A binder for the ribbon-helix-helix domain-containing protein from Azospirillum faces a site of mixed chemistry. Leucine, alanine and phenylalanine form a nonpolar surface on the target's helices, among glutamates and arginines that are costly to strip of water.

The target sequence is: MQMRNIRVNGKRTSMKLMPVEWESLEEICTREHMTMSELVSKIDAERQDSDNLTGCVRVFALCYFRKAAGLSEPMPRHRAPETIAYAAE

The starting design, a minibinder of 63 residues, is: MSYREKRAFFRDLRSLIDMVLNSPTRDSAPAKTYMRLVIVILNELKGDFPAAEYWIRRAKALL

The predicted pose of the binder on its target:
Amino acid sequence: MQMRNIRVNGKRTSMKLMPVEWESLEEICTREHMTMSELVSKIDAERQDSDNLTGCVRVFALCYFRKAAGLSEPMPRHRAPETIAYAAE
Amino acid sequence: MSYREKRAFFRDLRSLIDMVLNSPTRDSAPAKTYMRLVIVILNELKGDFPAAEYWIRRAKALL
Repeated sequence: MQMRNIRVNGKRTSMKLMPVEWESLEEICTREHMTMSELVSKIDAERQDSDNLTGCVRVFALCYFRKAAGLSEPMPRHRAPETIAYAAE
Repeated sequence: MSYREKRAFFRDLRSLIDMVLNSPTRDSAPAKTYMRLVIVILNELKGDFPAAEYWIRRAKALL
């Protein structure tokens, strides 16, 4: 687990993710021309109040690469925000 | 996450691994990134579901 501090919608927020999860989010940032702060802030703004932000970020990354791989099956049903146009259904 | 939610998620991850195994894009870079992320989640679930070890091995074979 690797902790990073990120500014999320004006607040300093700590998130713990595995290194490969951070790498995958950085790849999303590159593809979408966003900073990590911008990406996570969009996910935070669209999540349900009852959802854990770290969990939503993890599901978002899963959904993103499922779609990028051209895989058509539905993702696991978690309360994932749909913050990017081609995020999971 | 409740045990019931973990169980549902584990079932879905097994289906996702099988889907990738049967996909023509399984060797693509995004598919491999997807499998690496799935493995992270499976490692967290193996304390509750010993069968997750089998699925971790299947997912690693796609890498």

Every structure and binding outcome described here is computed rather than measured. The binder meets the target mainly through helix 2. Each mutant is made from, and compared with, the working design, meaning the best so far.

The mutation L37Q replaces a helix 2 leucine that rests against the target's Glu21, Ser24, Ala61 and Leu62. Introduce it and the result is a large decline in predicted binding. The mutant cannot be placed reliably on the target, plausibly because a polar amide suits this partly nonpolar patch poorly.

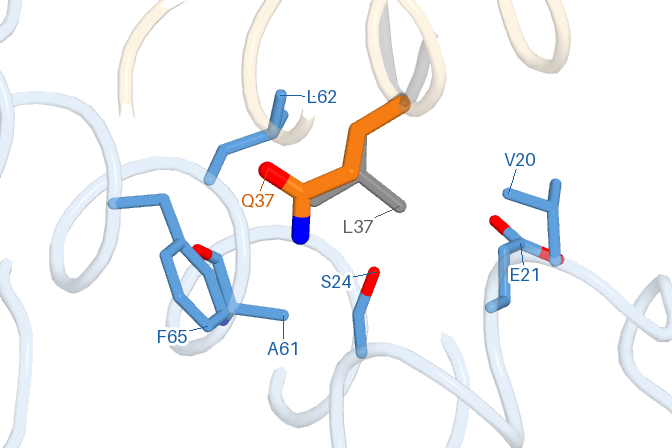
L37Q near target Glu21, Ser24, Ala61 and Leu62, with the old side chain gray, the new one orange and target residues blue. Here and below, any dashes link polar atoms that lie close in one sampled model; the text follows the consensus of the predictions, so the two can differ.

I41F alters a helix 2 isoleucine that only grazes target Arg58 and Leu62. Following this mutation, the binder is predicted to bind more strongly. Phe41 lies against both residues, suggesting that the ring fills space the isoleucine leaves open. I41F joins the working design.

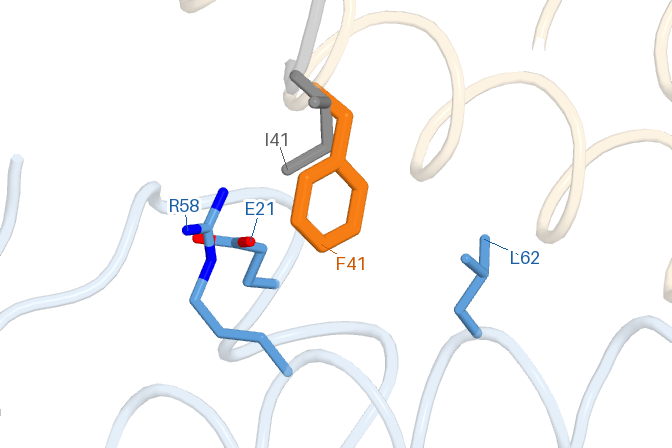
I41F beside target Glu21, Arg58 and Leu62.

A8E/V40H changes Ala8 in helix 1, which has no lasting target contact, and Val40 in helix 2, which touches target Met18 and Glu21. When the pair is introduced, predicted binding declines sharply. No dependable bound arrangement emerges, so contacts cannot show which mutation is responsible.

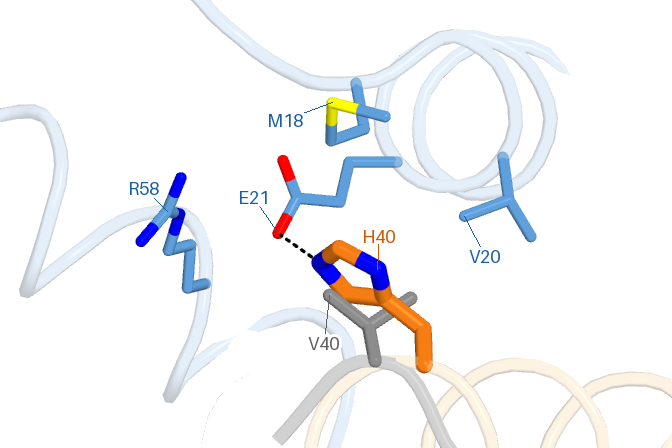
V40H beside target Met18, Val20 and Glu21.

E44A removes the helix 2 glutamate that forms a salt bridge with target Arg58. Introduce it and what follows is a large drop in computed binding. Ala44 makes no persistent contact, implying that the charge pair is an important anchor.

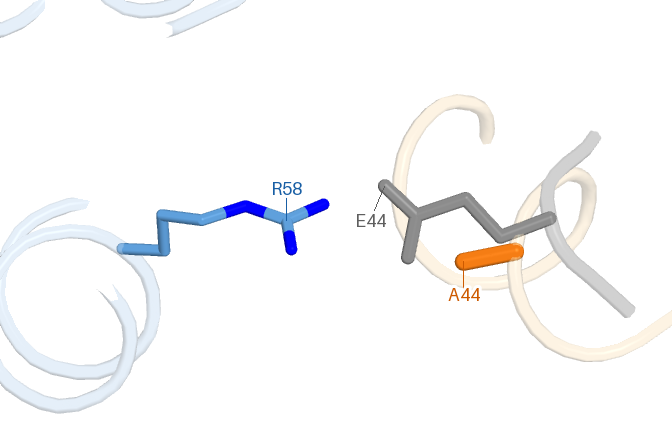
E44A beside target Arg58.

A31F/V40Y enlarges two helix 2 residues: Ala31, which brushes target Ala69, and Val40, which meets target Met18 and Glu21. Following these mutations, the binder is expected to bind far more weakly. Its placement is uncertain; either ring could crowd the interface.

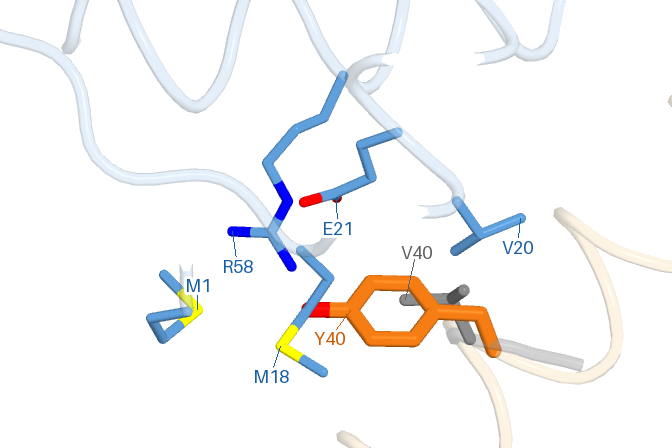
V40Y beside target Met18, Val20 and Glu21.

V40G/F41Q replaces the valine against target Met18 and Glu21 and the phenylalanine against target Arg58 and Leu62. When both are introduced, modelled binding declines steeply. Gly40 scarcely reaches Met18, Gln41 hydrogen-bonds to Glu21, and binder Arg36 leaves target Val20. Binder Thr33 gains a hydrogen bond to target Glu27 and binder Glu44 meets target Met18, but these gains apparently cannot replace the lost nonpolar packing.

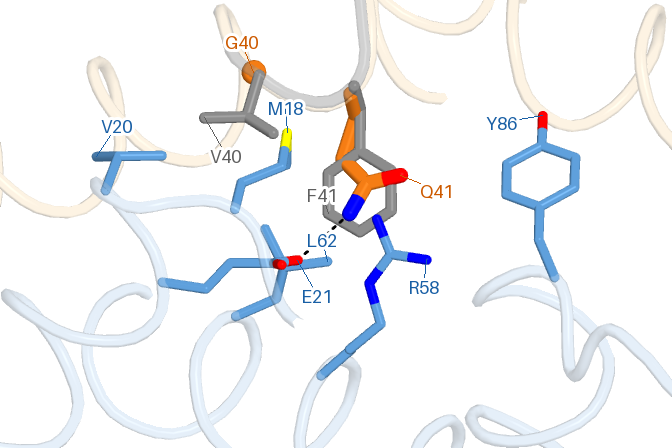
V40G/F41Q beside target Met18, Glu21, Arg58 and Leu62.

F41N changes only the ring lying against target Arg58 and Leu62. Introduce it and the prediction is a decline in binding. Asn41 makes only marginal contact with either, consistent with a need for nonpolar bulk here.

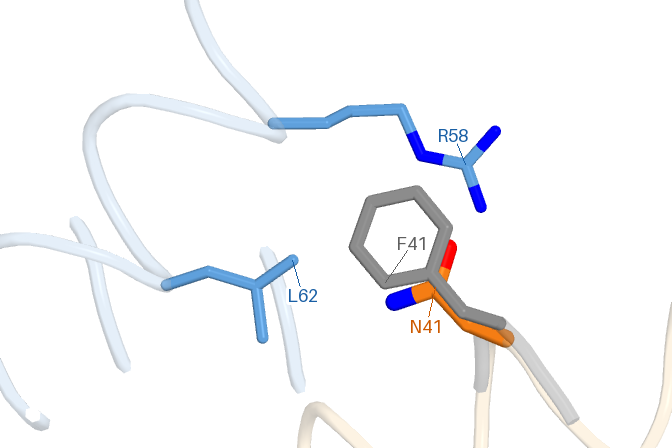
F41N beside target Arg58 and Leu62.

L21R/T33R alters Leu21 in helix 1, which has no regular target partner, and Thr33 in helix 2, which touches target Phe65. Following these mutations, the binder is predicted to bind more strongly. Arg33 keeps the Phe65 contact, lies along target Glu23 and Ser24, hydrogen-bonds to that serine, and forms salt bridges with target Glu23 and Glu27. Binder Arg21 finds no partner, so Arg33 is the likelier contributor, although the two are not separated. Both enter the working design.

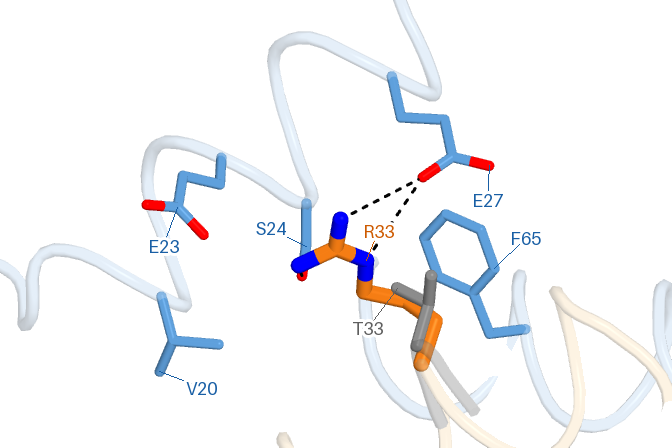
T33R beside target Glu23, Ser24, Glu27 and Phe65.

V40H/F41V exchanges the valine contacting target Met18 and Glu21 and the ring contacting target Arg58 and Leu62. When the pair is introduced, computed binding declines greatly. His40 touches target Met18, Val20 and Glu21 and hydrogen-bonds to the glutamate, but Val41 hardly reaches the ring's former partners, and binder Arg36 loses target Val20. Lost packing probably outweighs the new bond, with either mutation potentially at fault.

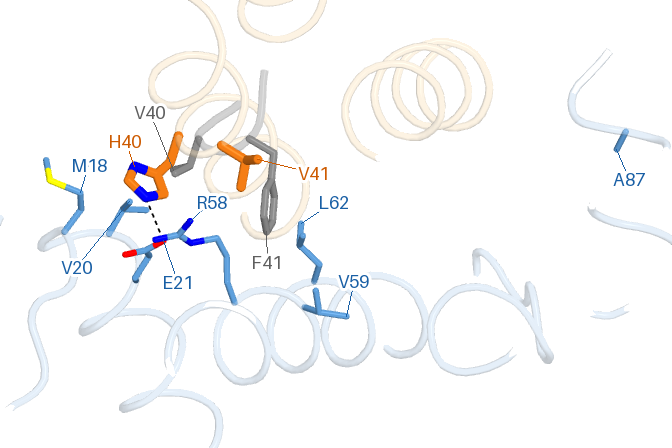
V40H/F41V beside target Met18, Val20, Glu21, Arg58 and Leu62.

Y34K replaces a helix 2 tyrosine nestled among target Leu62, Phe65, Arg66 and Leu71. Introduce it and the outcome is a severe loss of predicted binding. No reliable complex is obtained. Lysine presumably lacks the breadth to cover this surface, and its charge may be repelled by Arg66.

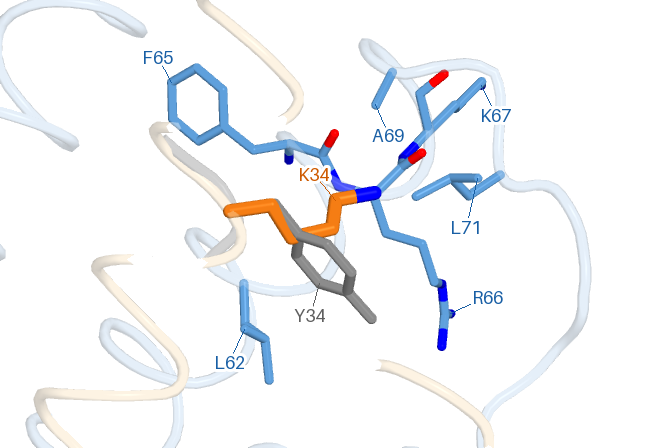
Y34K, overlaid on the working design's pose, beside target Leu62, Phe65, Arg66 and Leu71.

A8T alters the helix 1 alanine that lacks a stable target contact. Following this mutation, the binder is expected to bind about as strongly as before. Thr8 merely brushes target Arg77, suggesting a peripheral position. The working design keeps Ala8.

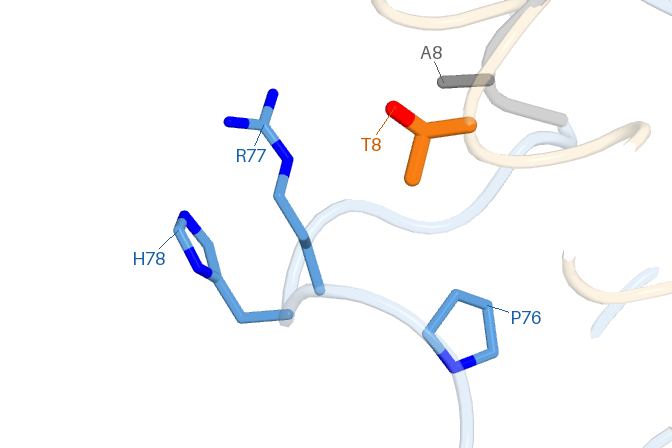
A8T beside target Pro76, Arg77 and His78.

F41Y adds a hydroxyl to the ring against target Arg58 and Leu62. When it is introduced, predicted binding declines sharply. Tyr41 retains both contacts and adds a hydrogen bond to the Arg58 backbone, so the contacts do not explain the loss. The cost of burying the hydroxyl is one possibility.

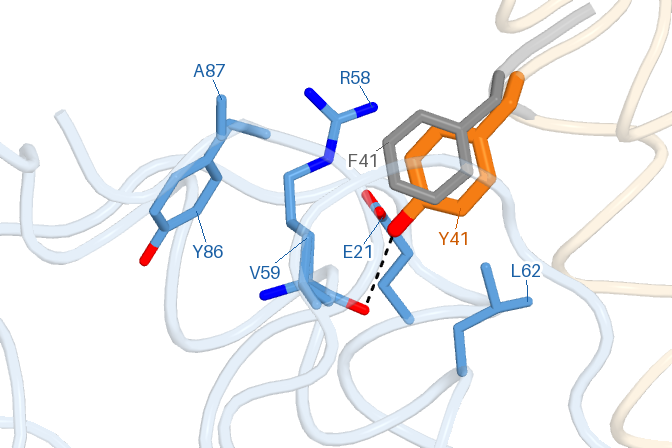
F41Y beside target Arg58, Val59 and Leu62.

V40G strips away the side chain that meets target Met18 and Glu21. Introduce it and what results is a decline in modelled binding. Gly40 only skims target Met18 and Val20. Binder Leu37 now touches Val20, and binder Phe41 and Glu44 reach Met18, while binder Arg36 loses Val20 and binder Arg33 loses its hydrogen bond to target Ser24. Valine may help seat the helix, which glycine could also destabilize.

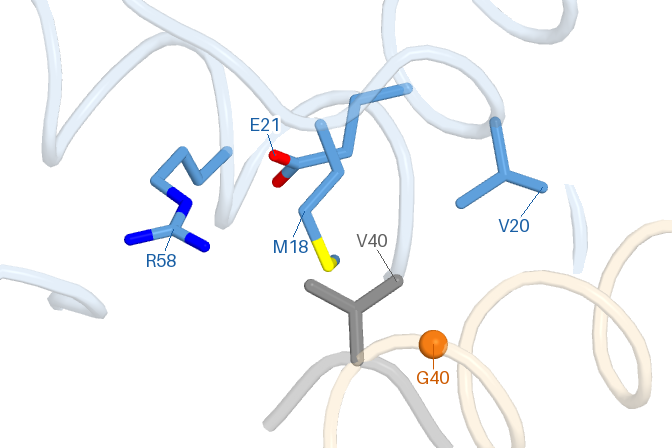
V40G beside target Met18, Val20 and Glu21.

F9Y/R33H changes Phe9 in helix 1, which has no consistent target contact, and Arg33, which engages target Glu23, Ser24, Glu27 and Phe65. Following these mutations, the binder is predicted to bind more weakly. Tyr9 touches target Ala87, while His33 keeps Phe65 and a hydrogen bond to Ser24 but reaches neither glutamate. That loss may matter, though an effect of Tyr9 cannot be excluded.

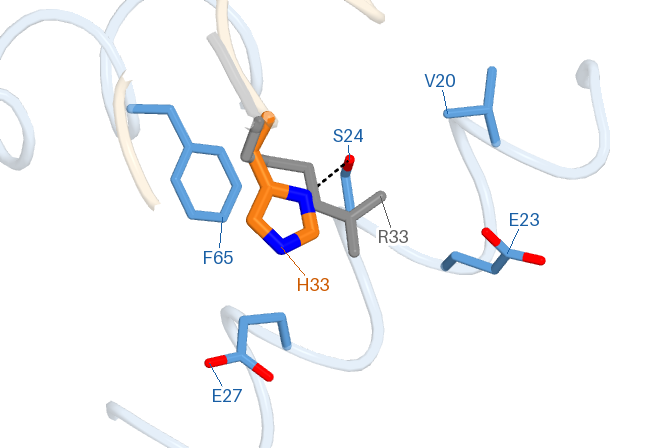
R33H beside target Glu23, Ser24, Glu27 and Phe65.

R33K/V40R replaces the arginine paired with target Glu23 and Glu27 and the valine against target Met18 and Glu21. When both are introduced, computed binding falls steeply. The bound position is unresolved. Since lysine preserves the charge at 33, the bulky Arg40 is the likelier cause, but neither mutation is tested alone.

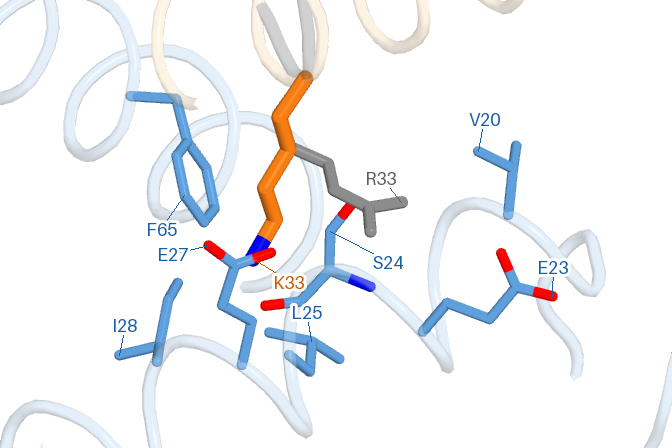
R33K, overlaid on the working design's pose, beside target Glu23, Ser24, Glu27 and Phe65.

R33S shortens the side chain spanning target Glu23, Ser24, Glu27 and Phe65. Introduce it and there is essentially no shift in predicted binding. Ser33 hydrogen-bonds to Glu27 and touches Phe65, which binder Leu37 now also reaches. The salt bridges therefore seem replaceable, perhaps because a polar link to Glu27 survives. The working design retains Arg33.

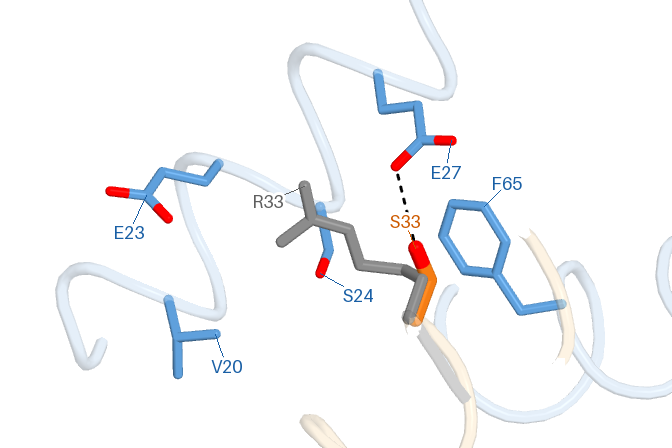
R33S beside target Glu23, Ser24, Glu27 and Phe65.

A8N/L37V alters Ala8, which has no settled partner, and Leu37, which contacts target Glu21, Ser24, Ala61 and Leu62. Following these mutations, the binder is expected to bind more weakly. Asn8 stays unengaged, Val37 keeps only Leu62, and binder Met19 loses target Leu71. Valine's shorter reach is the probable cause, although it is not isolated.

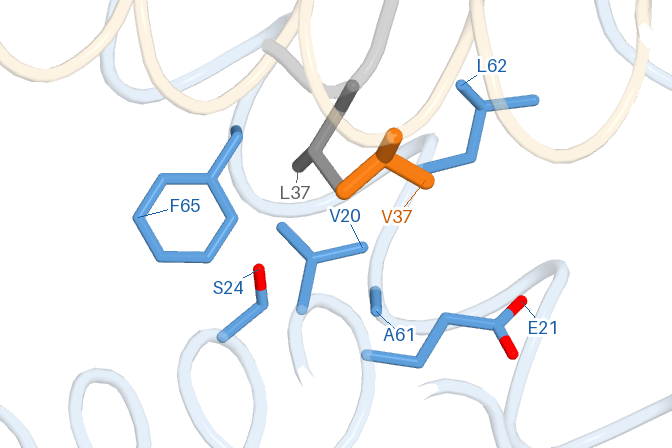
L37V beside target Glu21, Ser24, Ala61 and Leu62.

K6F/T25L changes Lys6 in helix 1, which makes no sustained target contact, and Thr25 in the loop, which hydrogen-bonds to the backbone of target Ala69. When the pair is introduced, modelled binding declines. Phe6 finds no partner, Leu25 only grazes target Ala69 and Gly70, and the binder shifts position. Loss of the threonine hydroxyl may release a tether, though K6F could contribute.

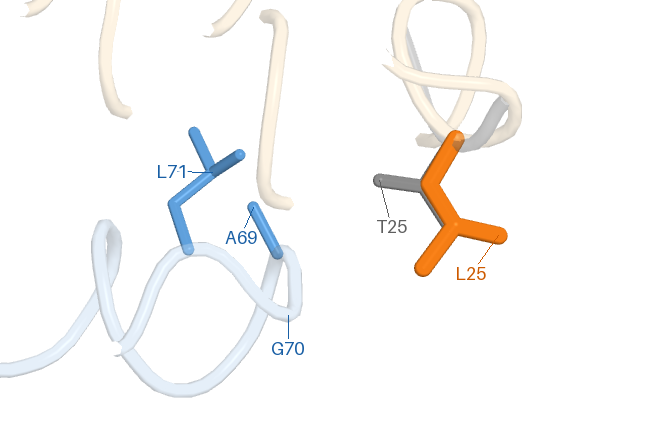
T25L beside target Ala69, Gly70 and Leu71.

L16D replaces a helix 1 leucine in faint contact with target Arg66 and Met75. Introduce it and the result is a large improvement in predicted binding. Asp16 forms a salt bridge with Arg66 and rests against target Leu71. Elsewhere, binder Phe9 reaches target Leu62, binder Arg36 pairs with target Glu23, and binder Leu37 meets target Phe65, while binder Pro30 loses target Ala69. The new charge pair plausibly secures helix 1 and settles the wider interface. L16D joins the working design.

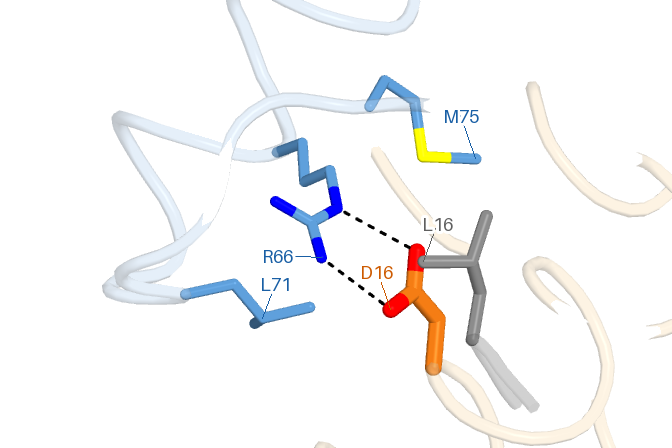
L16D beside target Arg66, Leu71 and Met75.

The best design overall carries L16D/L21R/T33R/I41F. It has a confidently modelled interface and is predicted to bind far better than the start.

Its sequence is: MSYREKRAFFRDLRSDIDMVRNSPTRDSAPAKRYMRLVIVFLNELKGDFPAAEYWIRRAKALL

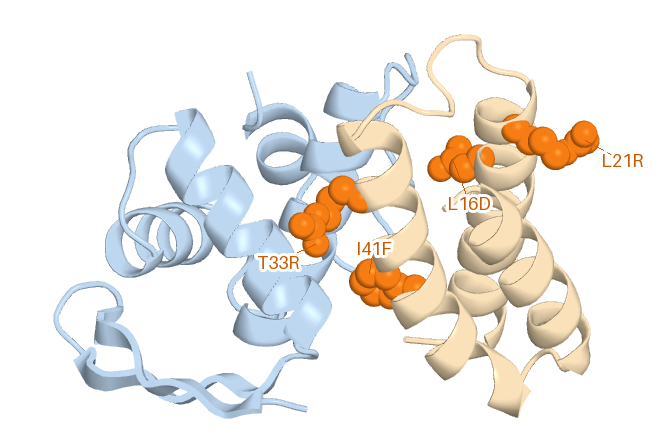
The final complex, with the target pale blue, the binder pale orange and side chains that differ from the start as orange spheres.

For this target, the predictions favor a nonpolar core on binder helix 2. Tyr34 covers target Leu62 and Phe65, Leu37 reaches from target Glu21 to Phe65, Val40 supplies a compact side chain beside target Glu21, and Phe41 lies against target Arg58 and Leu62. Around this core they favor carboxylates facing the target's arginines, with binder Asp16 on Arg66 and binder Glu44 on Arg58. Binder position 33 accepts arginine or serine, both of which engage target Glu27, and the hydrogen bond from binder Thr25 to the target backbone appears worth keeping.

The predictions disfavor lysine at binder position 34, glutamine and probably valine at 37, glycine and possibly bulky residues at 40, and loss of the acid at 44. At 41 they favor a plain aromatic ring over the smaller or more polar alternatives, even a tyrosine that adds a hydrogen bond.